# Mutating a minibinder against a GAF domain-containing protein

Our target is a GAF domain-containing protein from Bacillales.

Here is its sequence: MKNQPIYNYQREMDKLRTRFHFDFVSMALVQPAEDRFVLTWQYASGNINERYKRIVLHSGKGIAGMVFKTGKPMLIPNVNADIESRDLYNYPIIVAEQLKSLGAIPLWEGTRVMGVLLVGYRKENMLDHKAFASFQEGIGTEFGAFYAKEVSRP

And here is the starting minibinder: SRELPLQVTDRLFSYWEKNYSPEVVERYFAAFNGAGAEIYDILESLLKDPNPTREEIQDWIDRLVKAGEVSREDAREILDDIIFVVRENQ

Every structure and outcome that follows is computed from a prediction of how the two proteins meet, and none is measured.

## The interface at target R51 and R54

We begin with P22E, in the binder's second helix, and predicted affinity increases. The proline has no lasting contact with the target, whereas the glutamate forms a salt bridge with target R54. Binder E17 gives up its own bridge to R54 but keeps the one to target R51, so the benefit may come from each arginine having its own acidic partner. This mutant becomes the parent, the best design so far, on which we build and against which we compare.

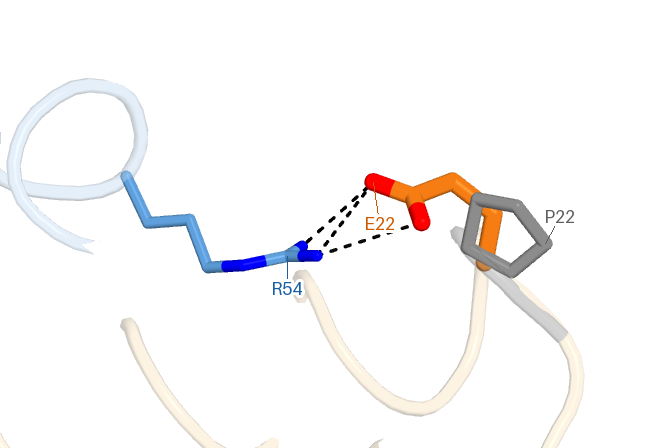
P22E beside target R54, with the old side chain in gray, the new one in orange and the target in blue. Each close-up shows one of several predicted models, with close polar atoms joined by dashes; the discussion ignores those that don't recur across predictions.

Next comes E17I, in the first helix, and predicted affinity decreases sharply. In the parent, E17 pairs with target R51, which an uncharged isoleucine cannot do. The mutant cannot be placed reliably on the target, so we have no new contacts to inspect, but the missing charge is a reasonable suspect. We keep E17.

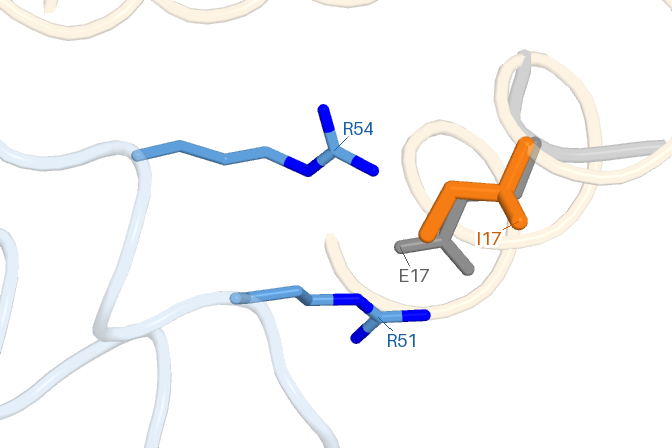
E17I, laid onto the parent's pose, with target R51 and R54.

Now take D10S in the first helix together with Y40D in the third. By the model, this mutant is far less likely to bind, and its position on the target is uncertain. Serine cannot replace the salt bridge from D10 to target R51, and aspartate lacks the broad ring that Y40 rests against target S85, R86 and Y89. Either loss could be responsible, and we keep neither mutation.

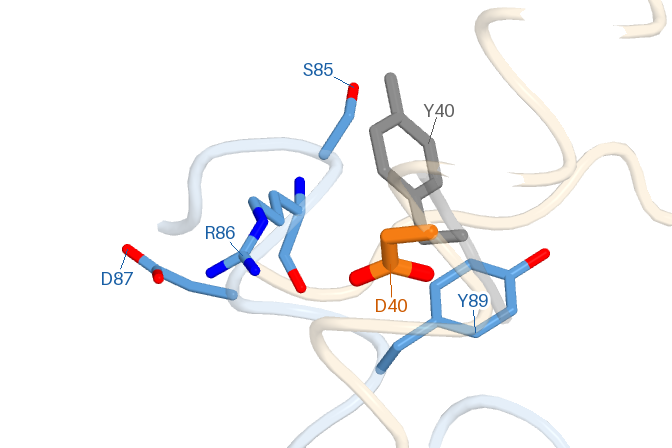
Y40D, superimposed on the parent's pose, with target S85, R86, D87 and Y89.

Pairing T9L, in the first helix, with the reversion E22P is expected to hurt badly. Leucine still touches target Y89, but it has no hydroxyl to make the threonine's hydrogen bond. Proline removes the bridge from position 22 to target R54, and although binder E17 picks that arginine up again, binder V25 loses touch with it. Since the reversion undoes an earlier gain, we cannot say how much blame belongs to the leucine. The parent stays.

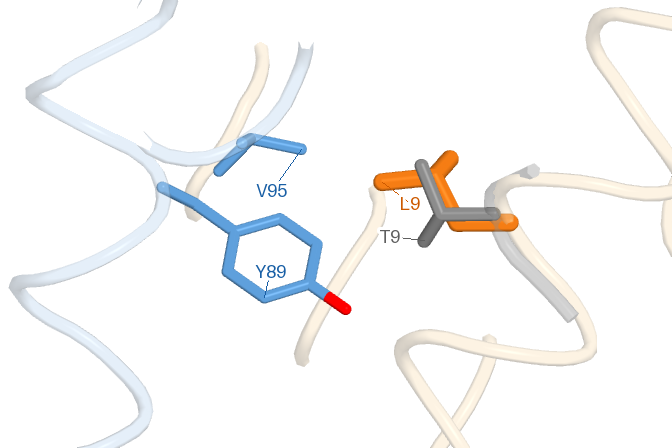
T9L with target Y89 and V95.

With E26D, in the second helix, predicted affinity increases. The glutamate only grazes target R54, while the aspartate, one carbon shorter, makes a salt bridge with it. Elsewhere, binder E17 settles against target R51, and binder N33 loses a hydrogen bond to the backbone of R54. Notice that the charge is unchanged, which suggests that the gain comes from where the carboxylate sits. We carry D26 forward alongside E22.

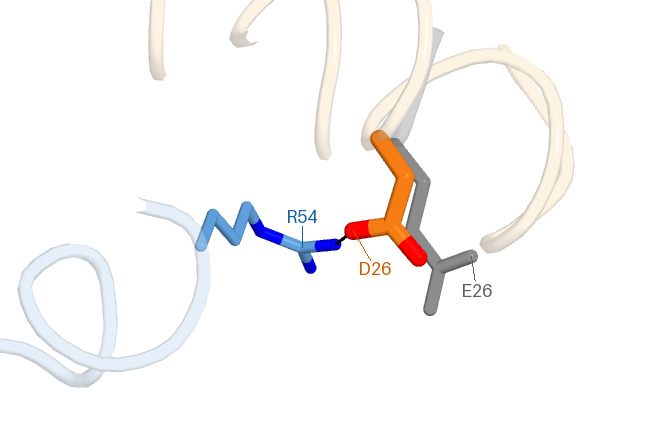
E26D next to target R54.

What about F13E, in the first helix? Predicted affinity decreases steeply. The phenylalanine lies against target R51, and the glutamate keeps that contact while adding salt bridges to both R51 and R54. Farther away, however, binder R2 loses a hydrogen bond to target N80 and its contact with S85, and binder E3 loses a bridge to target K100. Perhaps the ring seats the helix in a way that another acid, among so many, cannot. New salt bridges are no guarantee of a better design, and we keep F13.

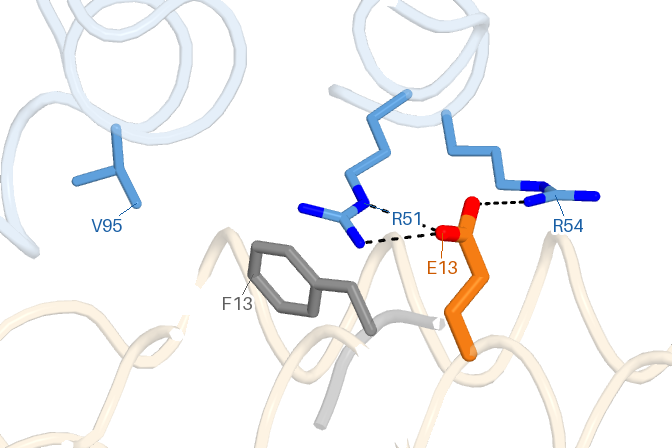
F13E among target R51, R54 and V95.

## The interface around target R86 and Y89

The next mutant combines E22F and Y40F, and the model makes it much less likely to bind. No dependable arrangement of the complex emerges, so we reason from the parent. Position 22 loses the charge that pairs with target R54, while position 40, which lies against target S85, R86 and Y89, keeps its ring and sheds only a hydroxyl. The first change looks more drastic, but this pair cannot clear the second. Both are dropped.

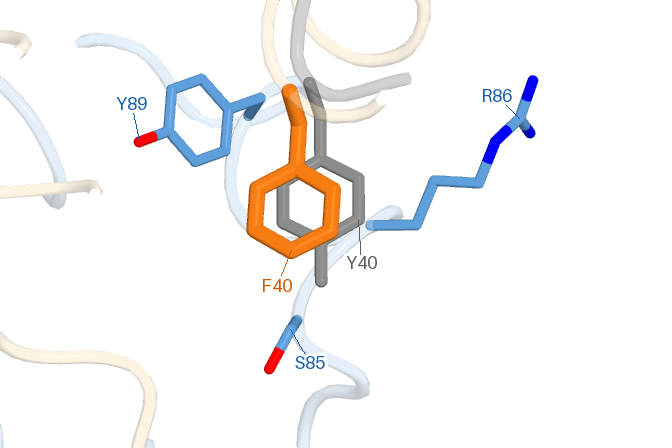
Y40F with target S85, R86 and Y89.

F32N, in the second helix, is expected to hurt a great deal. The phenylalanine presses against target Y89, whereas the small, polar asparagine makes no consistent contact. Binder L43 also comes away from Y89, and a new backbone hydrogen bond from binder L6 to that tyrosine evidently does not compensate. The likely lesson is that Y89 needs hydrophobic neighbors around its ring, so F32 stays.

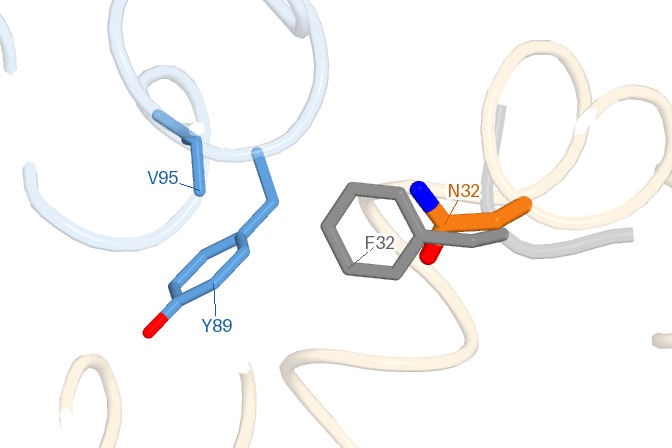
F32N near target Y89 and V95.

When we make A37G, in the third helix, predicted affinity is essentially unchanged. The alanine rests on target R86, and the glycine just brushes target R86, Y89 and N90, so the methyl group seems to contribute little. The bridge from binder E3 to target K100 disappears here too, which hints that it is dispensable. With nothing gained, we stay with the parent.

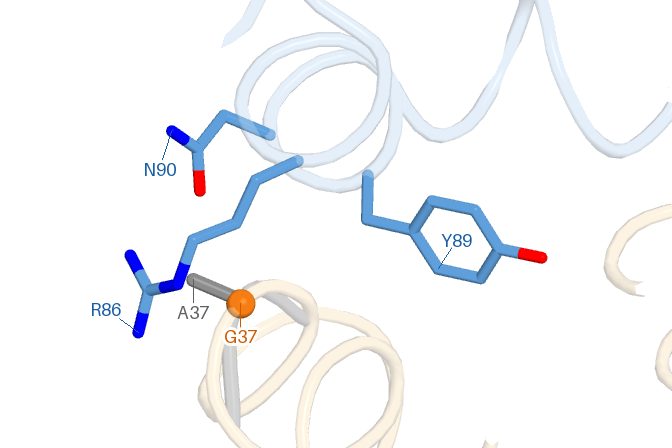
A37G with target R86, Y89 and N90.

## The binder's first helix and its neighbors

Here are two mutations in the first helix, E3R and F13D, and together they greatly decrease predicted affinity. The prediction offers no trustworthy placement for this mutant. E3R puts a positive charge where an acid faced target K100, and F13D replaces the ring against target R51 with a short acid. The result echoes F13E, although the charge reversal may add a cost of its own. Neither goes forward.

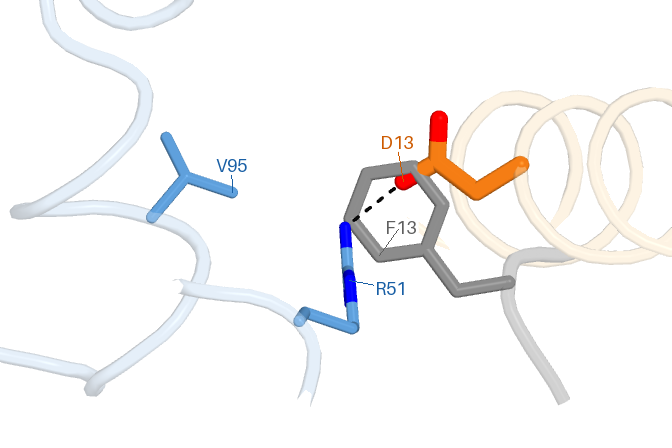
F13D with target R51 and V95.

T9R, on its own, leaves the binder far less likely to bind, by the model. In the parent, the compact threonine both touches target Y89 and hydrogen-bonds to it. We cannot tell where the mutant sits, but a long, charged arginine plausibly fits poorly in that space, especially against a surface already rich in arginines. We retain the threonine.

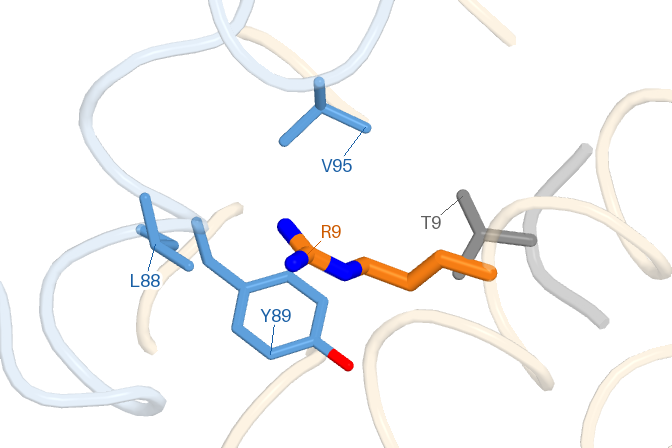
T9R with target L88, Y89 and V95.

Now consider F13L with D41S, the latter in the third helix. Predicted affinity decreases by a wide margin. Leucine still lies against target R51, but serine gives up both the salt bridge and the close packing that D41 has with target R86. Binder L6 also separates from target V95. Losing the acid is a tempting explanation, yet leucine may also be a poor substitute for a flat ring. The parent is unchanged.

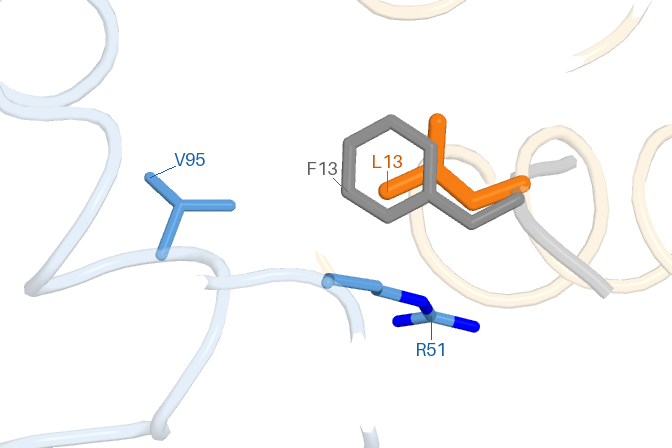
F13L beside target R51 and V95.

Across in the second helix, F29Q is expected to hurt severely. The phenylalanine lies against target R51 and R54, while the glutamine finds no stable partner. The whole binder shifts, and its R2 loses its hold on target N80 and S85. We can infer that this ring helps to set the binder's position, with consequences well beyond its own neighbors. F29 remains.

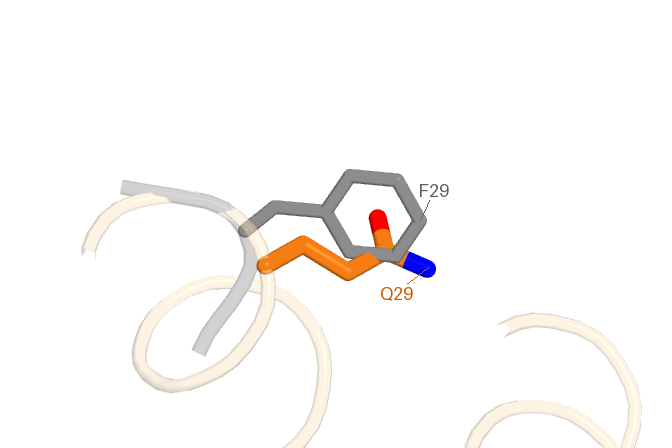
F29Q, with the parent laid onto the mutant's pose and no target residue near enough to draw.

Put T9V together with Y40E, and the model finds binding much less likely. Valine has about the shape of threonine but cannot hydrogen-bond to target Y89 through its side chain. Glutamate might in principle pair with target R86, but it removes the ring that covers S85, R86 and Y89. The mutant's placement is too uncertain to check either idea, and we discard both mutations.

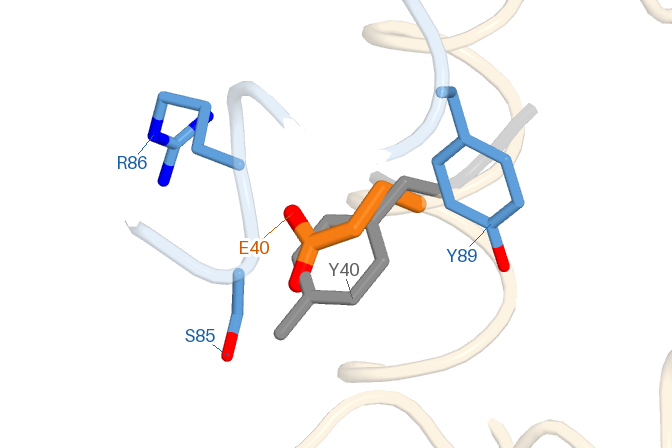
Y40E with target S85, R86 and Y89.

The combination of P5T, in the first helix, and V70A, in a loop, is expected to help. Position 5 makes the same backbone hydrogen bond to target Y89 as before, and position 70 has no persistent target contact in either form. The differences lie elsewhere. Binder R2 gains a hydrogen bond to target S85 and contact with L88, and binder F29 reaches target I55. Meanwhile, binder R2, E3 and L6 lose, respectively, a hydrogen bond to target N80, the bridge to K100 and contact with Y89.

Replacing the proline may let the start of the helix settle differently, but the contacts give no clear explanation, and we cannot credit either mutation alone. Both enter the new parent.

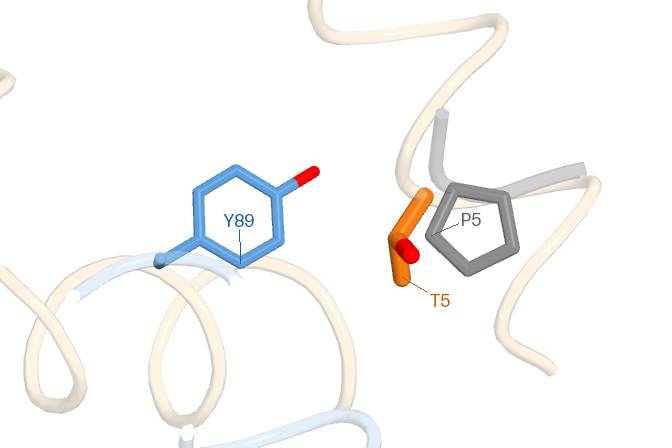
P5T next to target Y89.

With D10N, in the first helix, predicted affinity stays about where it is. The aspartate's salt bridge to target R51 becomes a hydrogen bond from the similarly shaped asparagine. A neutral polar partner seems to be enough here, perhaps because binder E17 still offers R51 a negative charge. The parent keeps D10.

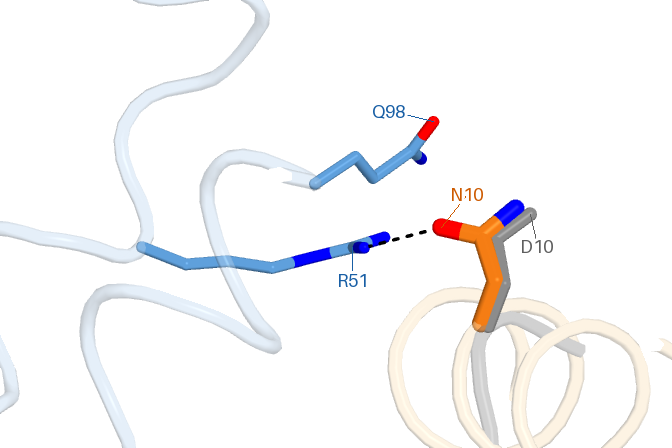
D10N with target R51 and Q98.

## The whole interface

The best design overall carries P5T, P22E, E26D and V70A. Its predicted affinity is far above that of the starting design, and its interface is modelled with confidence.

Here is its sequence: SRELTLQVTDRLFSYWEKNYSEEVVDRYFAAFNGAGAEIYDILESLLKDPNPTREEIQDWIDRLVKAGEASREDAREILDDIIFVVRENQ

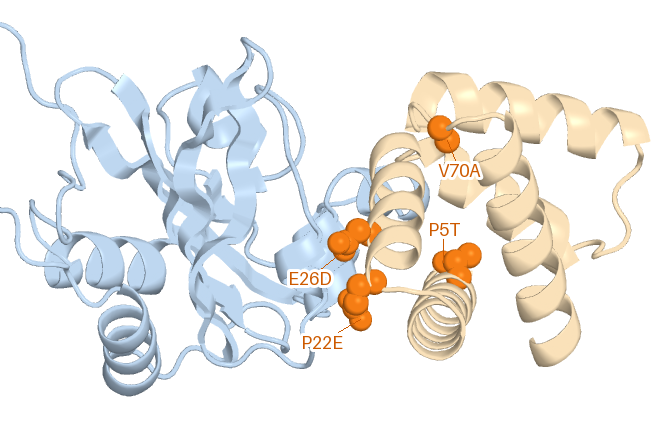
The final complex, with the target in pale blue, the binder in pale orange and the side chains that differ from the start as orange spheres.

So what does this target want? Around target R51 and R54, the predictions favor acids and aromatic rings, each in its own place. Binder E17 pairs with R51, binder E22 and D26 pair with R54, and position 10 accepts either aspartate or asparagine. Binder F13 and F29 supply flat, nonpolar surfaces for those arginines to lie against.

Around target Y89, the predictions favor a small hydrogen-bonding threonine at binder position 9 and a hydrophobic ring at 32. They also support keeping binder Y40 and D41 against target R86, though these are only ever changed alongside other mutations. Likewise, binder T5 and A70 are favored only as a pair, while position 37 tolerates alanine or glycine.

What the predictions discourage is trading the interface phenylalanines for polar side chains, making position 17 hydrophobic, or putting an arginine at position 9. Even on this positively charged surface, an added acid is expected to help where it makes a new contact, as at binder position 22, and to hurt where it displaces a ring, as at 13.